The starting design is a nanobody directed at an AlpA family transcriptional regulator from Acinetobacter.

Target: MRKLRLTKKEVCYMLSIKADKLRKLIIEDETFPRPIKDGQNRQSPVYFDLNAIEAWWQSRLENSLNNYV

Starting design: QVQLVESGGGLVQPGGSLRLSCAASGFTLSEHVIIWVRQAPGKGPEWIAYITELISYTRDDSTKGRFTISRDNAKNTLYLQMTSLKPEDTALYYCARVDPSTAELEYRGPGTQVTVSS

Here is the predicted structure of the unmutated complex.
Amino acid sequence: MRKLRLTKKEVCYMLSIKADKLRKLIIEDETFPRPIKDGQNRQSPVYFDLNAIEAWWQSRLENSLNNYV
Amino acid sequence: QVQLVESGGGLVQPGGSLRLSCAASGFTLSEHVIIWVRQAPGKGPEWIAYITELISYTRDDSTKGRFTISRDNAKNTLYLQMTSLKPEDTALYYCARVDPSTAELEYRGPGTQVTVSS
């Protein structure tokens, strides 16, 4: 199953984290992918690009393996 | 006690196939992020595939579509199906459980050796 865009709930499920951790990642981690508004209104849904989420996590995995102890 | 135990490695000729297994105990495999890593002699570890609760992913730049990750939840076992094997695939292959938010390795198995040679 391949989706191009993920909701916040789907990101949490994919990364096995809770909503509060996702919120902290968005706010505190400059490397975490920025949410995308699907529309120009304040009420427009917020989504994440699947490829960006995967690339971000894969980069962290690469760093972990390079520092493996 | 958390354990990951790999099996299915061995000596195989170029072009051959192998299916590696990673049997998990002490935790439910499908609730965690699990990766396959390989390490060739004198080289650093290279992640090659991972599976989460939602998705699976195989690294295209190194496997070129020849490897497939899968999971059998009833047996609590992870698999890596390898085809069209090449000498450069020779390595120790191990599975590991990672923290999904940090991508740091929490547990790993001892590995199973794959050797691709004539």

All structures and binding outcomes here are computed, not measured. Numbering runs sequentially along each chain and follows no antibody scheme.

The nanobody sits mainly against a target helix spanning Glu54 to Leu65. Binder Val33, Tyr50, Val98 and Ala103 surround target Trp57, while binder Ile35, Trp47 and Ala103 cover target Leu61. Framework and CDR3 residues meet target Leu65 and Tyr68, and CDR2 reaches target Tyr13 and Met14. Each mutant is built on, and compared with, the best design so far, called the parent.

## Mutant 1

Under P100F+T102Q+L105Q, interaction with the target is predicted to be strongly disfavoured. In the parent, Pro100 rests on target Ser16, and Leu105 on target Leu65 and Tyr68. A bulky ring could crowd the first site and an amide weaken the second, but the mutant has no reliable pose to confirm either.

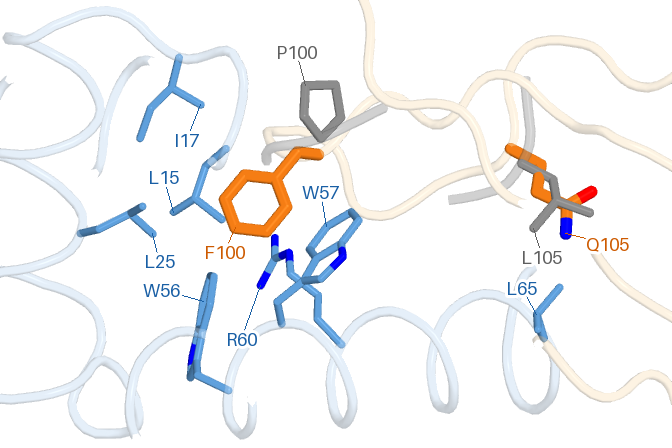
P100F and L105Q (old side chains gray, new orange) near target Ile17, Trp57 and Leu65 (blue). The close-ups each come from a single predicted structure, whose polar contacts are dashed; the text goes by what most predictions agree on, which may be fewer bonds.

## Mutant 2

With Y50L+S101R, the binder is predicted to underperform the parent. Binder Tyr50 had lain against target Trp57 and hydrogen-bonded to target Gln58, while Ser101 touched target Lys21. The new placement is uncertain; loss of the ring and repulsion between arginine and lysine are both plausible costs.

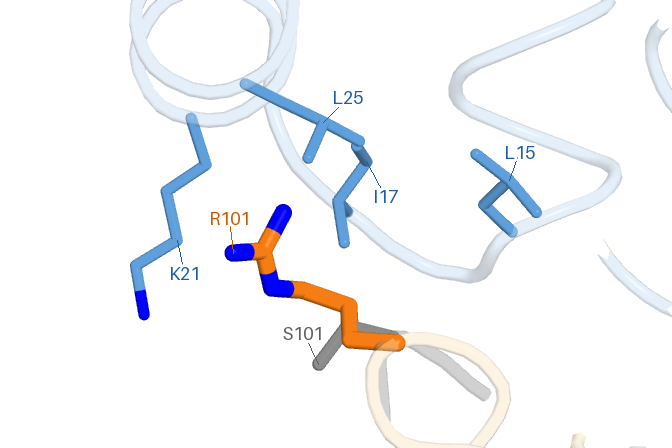
S101R beside target Leu15, Ile17, Lys21 and Leu25.

## Mutant 3

L54R+T102Q behaves in the model much like the parent, which is retained. Binder Arg54 keeps leucine's contact with target Tyr13 and adds a hydrogen bond, and Gln102 bonds to target Arg60. These bonds bring no evident gain, perhaps because water satisfies the same groups equally well.

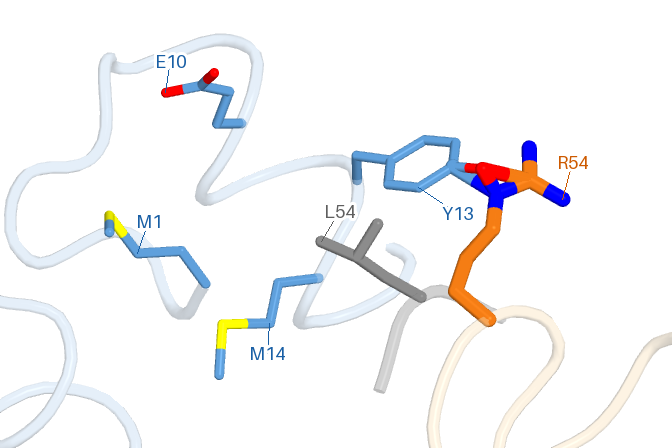
L54R near target Glu10, Tyr13 and Met14.

## Mutant 4

Under I35L+A103K, predicted binding is disfavoured. The parent's Ile35 touches target Leu61, and its Ala103 fits among target Trp57, Arg60 and Leu61. A long, positive lysine may suit that niche poorly, although no dependable pose emerges and the swaps cannot be separated.

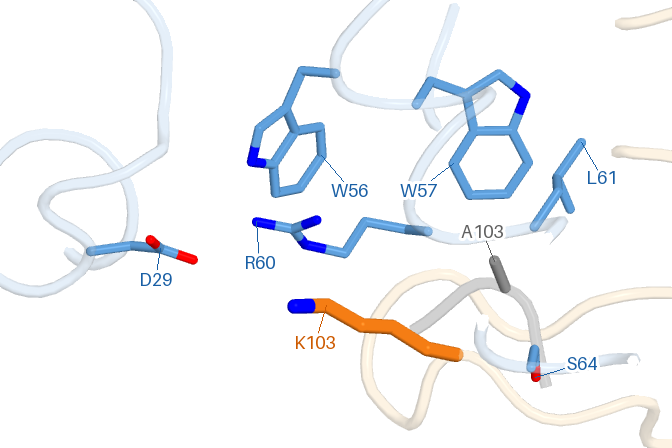
A103K among target Trp57, Arg60, Leu61 and Ser64.

## Mutant 5

The Y50F+A103G binder falls short of the parent in the prediction. It lacks the hydroxyl available to target Gln58 and the methyl that lay between target Trp57 and Leu61. Either small deletion could matter, as could a looser CDR3, but the complex is too uncertain to tell.

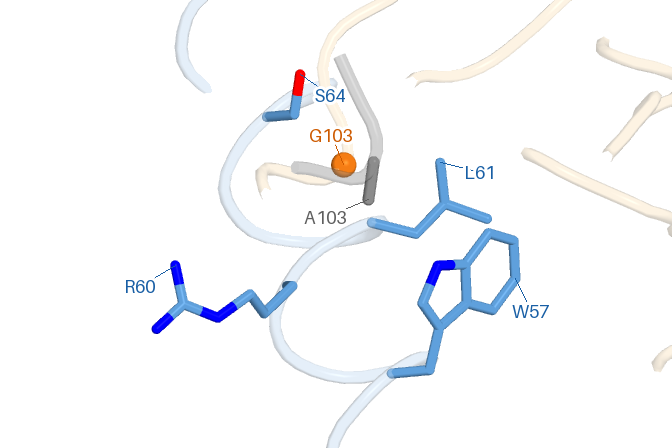
A103G beside target Trp57, Arg60, Leu61 and Ser64.

## Mutant 6

I35V+Y50R+P100G is modelled as a compromised binder. It shortens a side chain on target Leu61, replaces the ring beside target Trp57 with a charge, and frees the CDR3 backbone. With no trustworthy pose, the loss cannot be assigned to one swap.

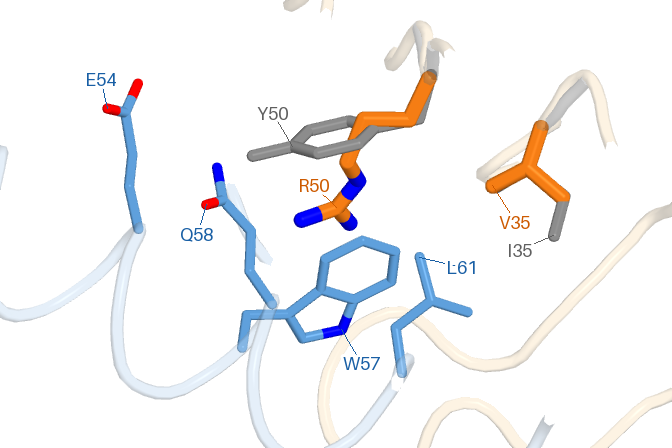
Y50R and I35V laid onto the parent's pose, near target Glu54, Trp57, Gln58 and Leu61.

## Mutant 7

Under R59G+T102Y+L105F, predicted binding is essentially unaffected, and the parent stays. Binder Tyr102 reaches target Lys21, Leu25 and Arg60, and Phe105 extends its packing to target Leu61 and Ser64. Binder Gly59, however, gives up the salt bridge to target Glu62, so gains and losses may cancel.

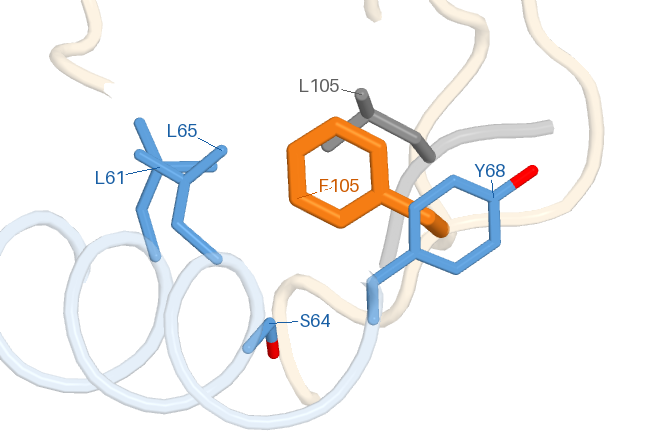
L105F against target Leu61, Ser64, Leu65 and Tyr68.

## Mutant 8

With Y50L+P100V, the binder is expected to underperform the parent. It again loses the ring on target Trp57 and Gln58, and a branched valine replaces the proline next to target Ser16. The model cannot place it securely, but the recurring losses suggest that binder Tyr50 matters.

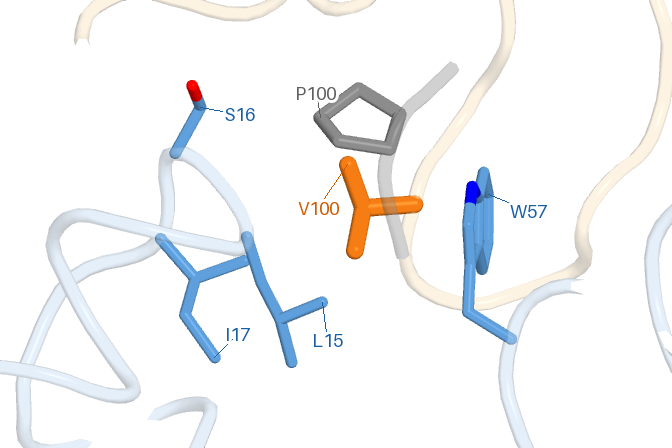
P100V near target Leu15, Ser16, Ile17 and Trp57.

## Mutant 9

I35F+Y50R+Y57K behaves as a weaker binder in the prediction. Two binder tyrosines that lined target Glu54, Trp57 and Gln58 become flexible cations, and the side chain facing target Leu61 grows. No firm pose results; any attraction to the glutamate apparently fails to make up for disturbed packing.

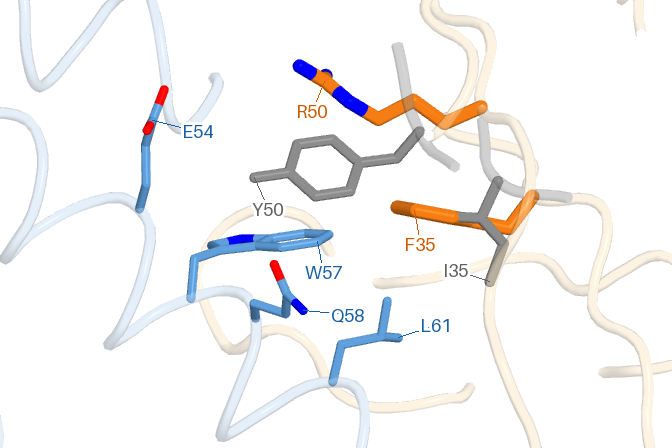
Y50R and I35F near target Glu54, Trp57, Gln58 and Leu61.

## Mutant 10

Under E104Q+L105F, the computed interaction is about unchanged, and neither swap is kept. Binder residue 104 only grazes target Ser64 in either form. Binder Phe105 holds target Leu65 and Tyr68 and adds Ser64, suggesting again that a larger side chain here offers little.

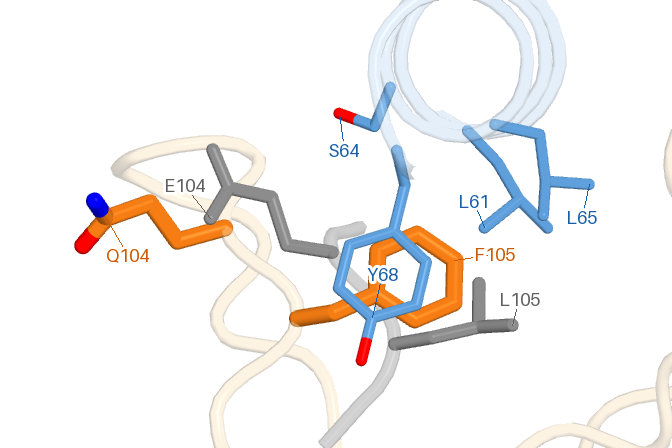
L105F and E104Q beside target Leu61, Ser64, Leu65 and Tyr68.

## Mutant 11

The T102S+E104S binder is predicted to perform like the parent, which remains the starting design. Binder Ser102 loses a marginal contact with target Arg60 and Ser64, while Ser104 still just brushes the latter. Both positions appear peripheral.

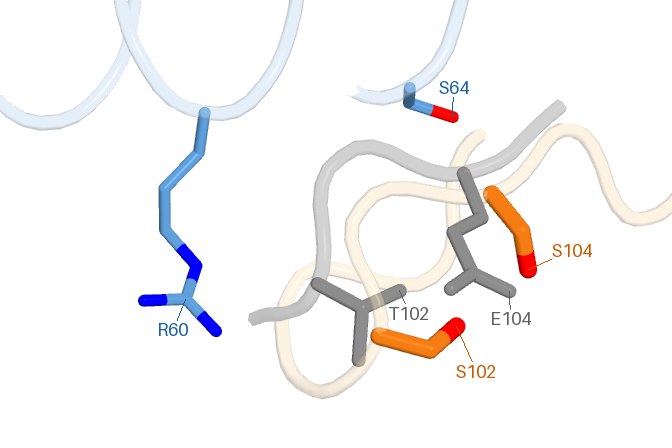
T102S and E104S near target Arg60 and Ser64.

## Mutant 12

Y57T+L105I is modelled as an improved binder and becomes the parent. Binder Thr57 trades packing on target Glu54 and Gln58 for a hydrogen bond to Glu54, which binder Tyr50 and Ile55 now also engage. Binder Ile105 keeps target Tyr68 but loses Leu65, and the Ser101 backbone bonds to target Arg60. The new polar contacts may explain the gain, though neither swap is tested alone.

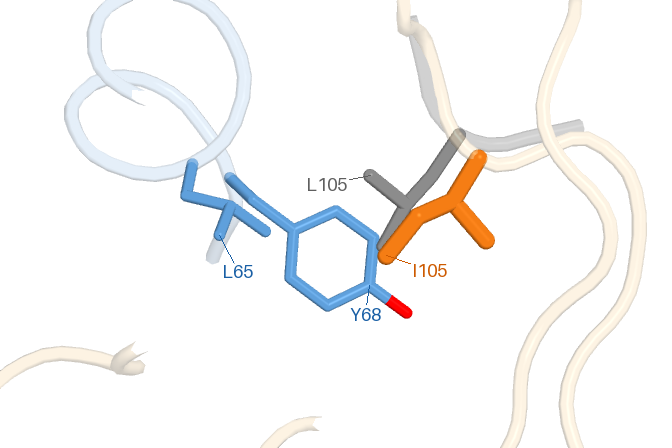
L105I beside target Leu65 and Tyr68.

## Mutant 13

Under V98A+P100G, predicted binding is strongly favoured, and both swaps carry forward. Binder Ala98 still touches target Trp57, and Gly100 keeps the backbone hydrogen bond to it while leaving target Ser16. Binder Glu53 now meets that serine and forms a backbone bond with target Tyr13. Smaller residues may let the loops settle around the tryptophan. P100G also featured in mutant 6, so that loss may reflect the accompanying swaps.

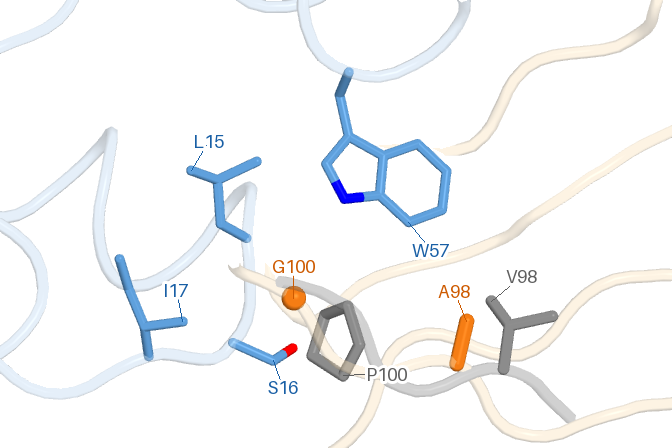
P100G and V98A near target Leu15, Ser16, Ile17 and Trp57.

## Mutant 14

With T52L+E53G+T57Y, the binder is predicted to outperform the parent and replaces it. Binder Thr52 had hydrogen-bonded to the backbone of target Met14; Leu52 instead bridges target Met14 and Trp57 with a nonpolar side chain. Binder Gly53 shifts its backbone bond from target Tyr13 to Met14, and the restored Tyr57 both packs against and bonds to target Glu54. Binder Tyr50 exchanges target Gln58 for Leu61. More continuous hydrophobic packing is a likely contributor.

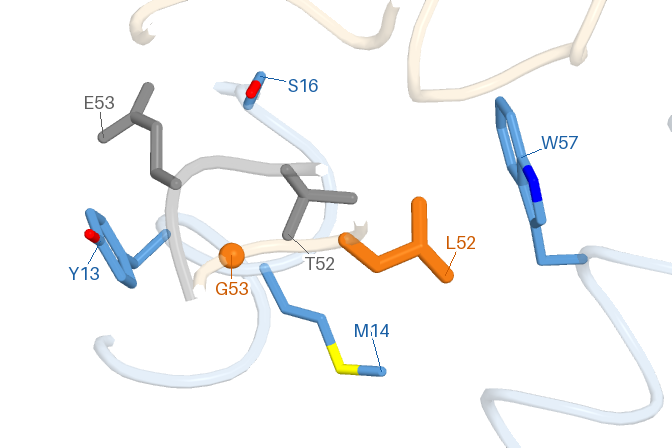
T52L and E53G beside target Tyr13, Met14, Ser16 and Trp57.

## Mutant 15

L52N+A103L behaves in the model as a severely compromised binder. Its Asn52 bonds to the backbone of target Met14 but no longer reaches target Trp57, and its Gly53 loses the backbone bond. Binder Leu103 keeps alanine's partners and gains none. Polarity in a hydrophobic patch, excess bulk against the helix, or both may be responsible.

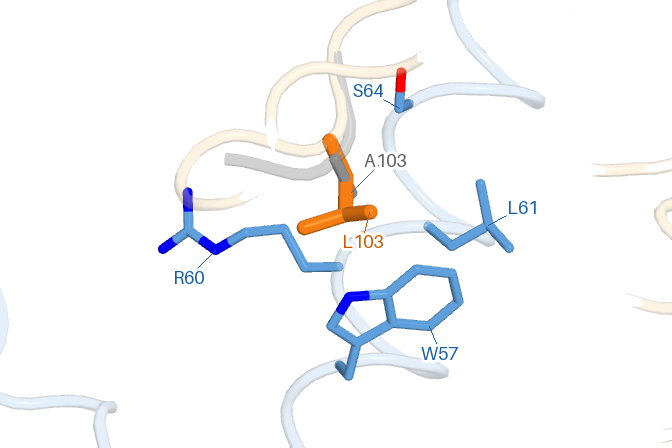
A103L among target Trp57, Arg60, Leu61 and Ser64.

## Mutant 16

Under V33P+L52I, the modelled interaction is disfavoured. Binder Pro33 still meets target Trp57, and Ile52 still spans target Met14 and Trp57, so the contacts do not explain the loss. Backbone strain from proline or altered branching from isoleucine might.

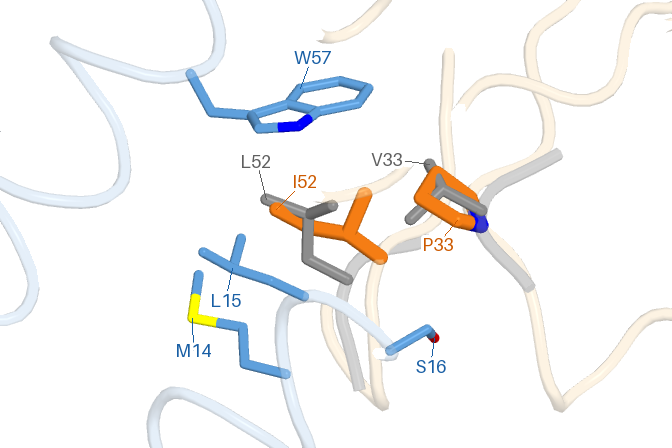
L52I and V33P near target Met14, Leu15, Ser16 and Trp57.

## The best design and what the target favours

Mutant 14 is the best design, with a confidently modelled interface and predicted binding far better than at the start. It carries T52L+E53G+V98A+P100G+L105I, position 57 having returned to tyrosine.

Final design: QVQLVESGGGLVQPGGSLRLSCAASGFTLSEHVIIWVRQAPGKGPEWIAYILGLISYTRDDSTKGRFTISRDNAKNTLYLQMTSLKPEDTALYYCARADGSTAEIEYRGPGTQVTVSS

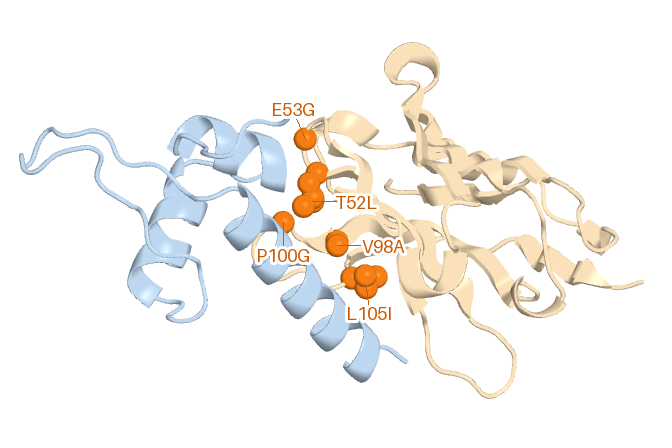
The final complex, with the target pale blue, the binder pale orange and side chains that differ from the start as orange spheres.

The predictions favour a close-fitting nonpolar surface around target Trp57 and Leu61, supplied by binder Val33, Ile35, Trp47 and Tyr50, with Leu52 extending it to target Met14. Small loop residues accompany this packing: Gly53, Ala98, Gly100 and Ala103. Binder Tyr57 and Arg59 provide polar partners for target Glu54 and Glu62, and a hydrophobic residue at binder position 105 covers target Leu65 and Tyr68. Binder positions 54, 102 and 104 tolerate change, with little return from extra contacts.

The predictions argue against replacing binder Tyr50, moving away from alanine at 103, putting phenylalanine or valine at 100, or exchanging Leu52 for asparagine or isoleucine. Since every mutant combines swaps, these preferences are inferences. Overall, fit around target Trp57 appears to matter more than added contacts at the rim.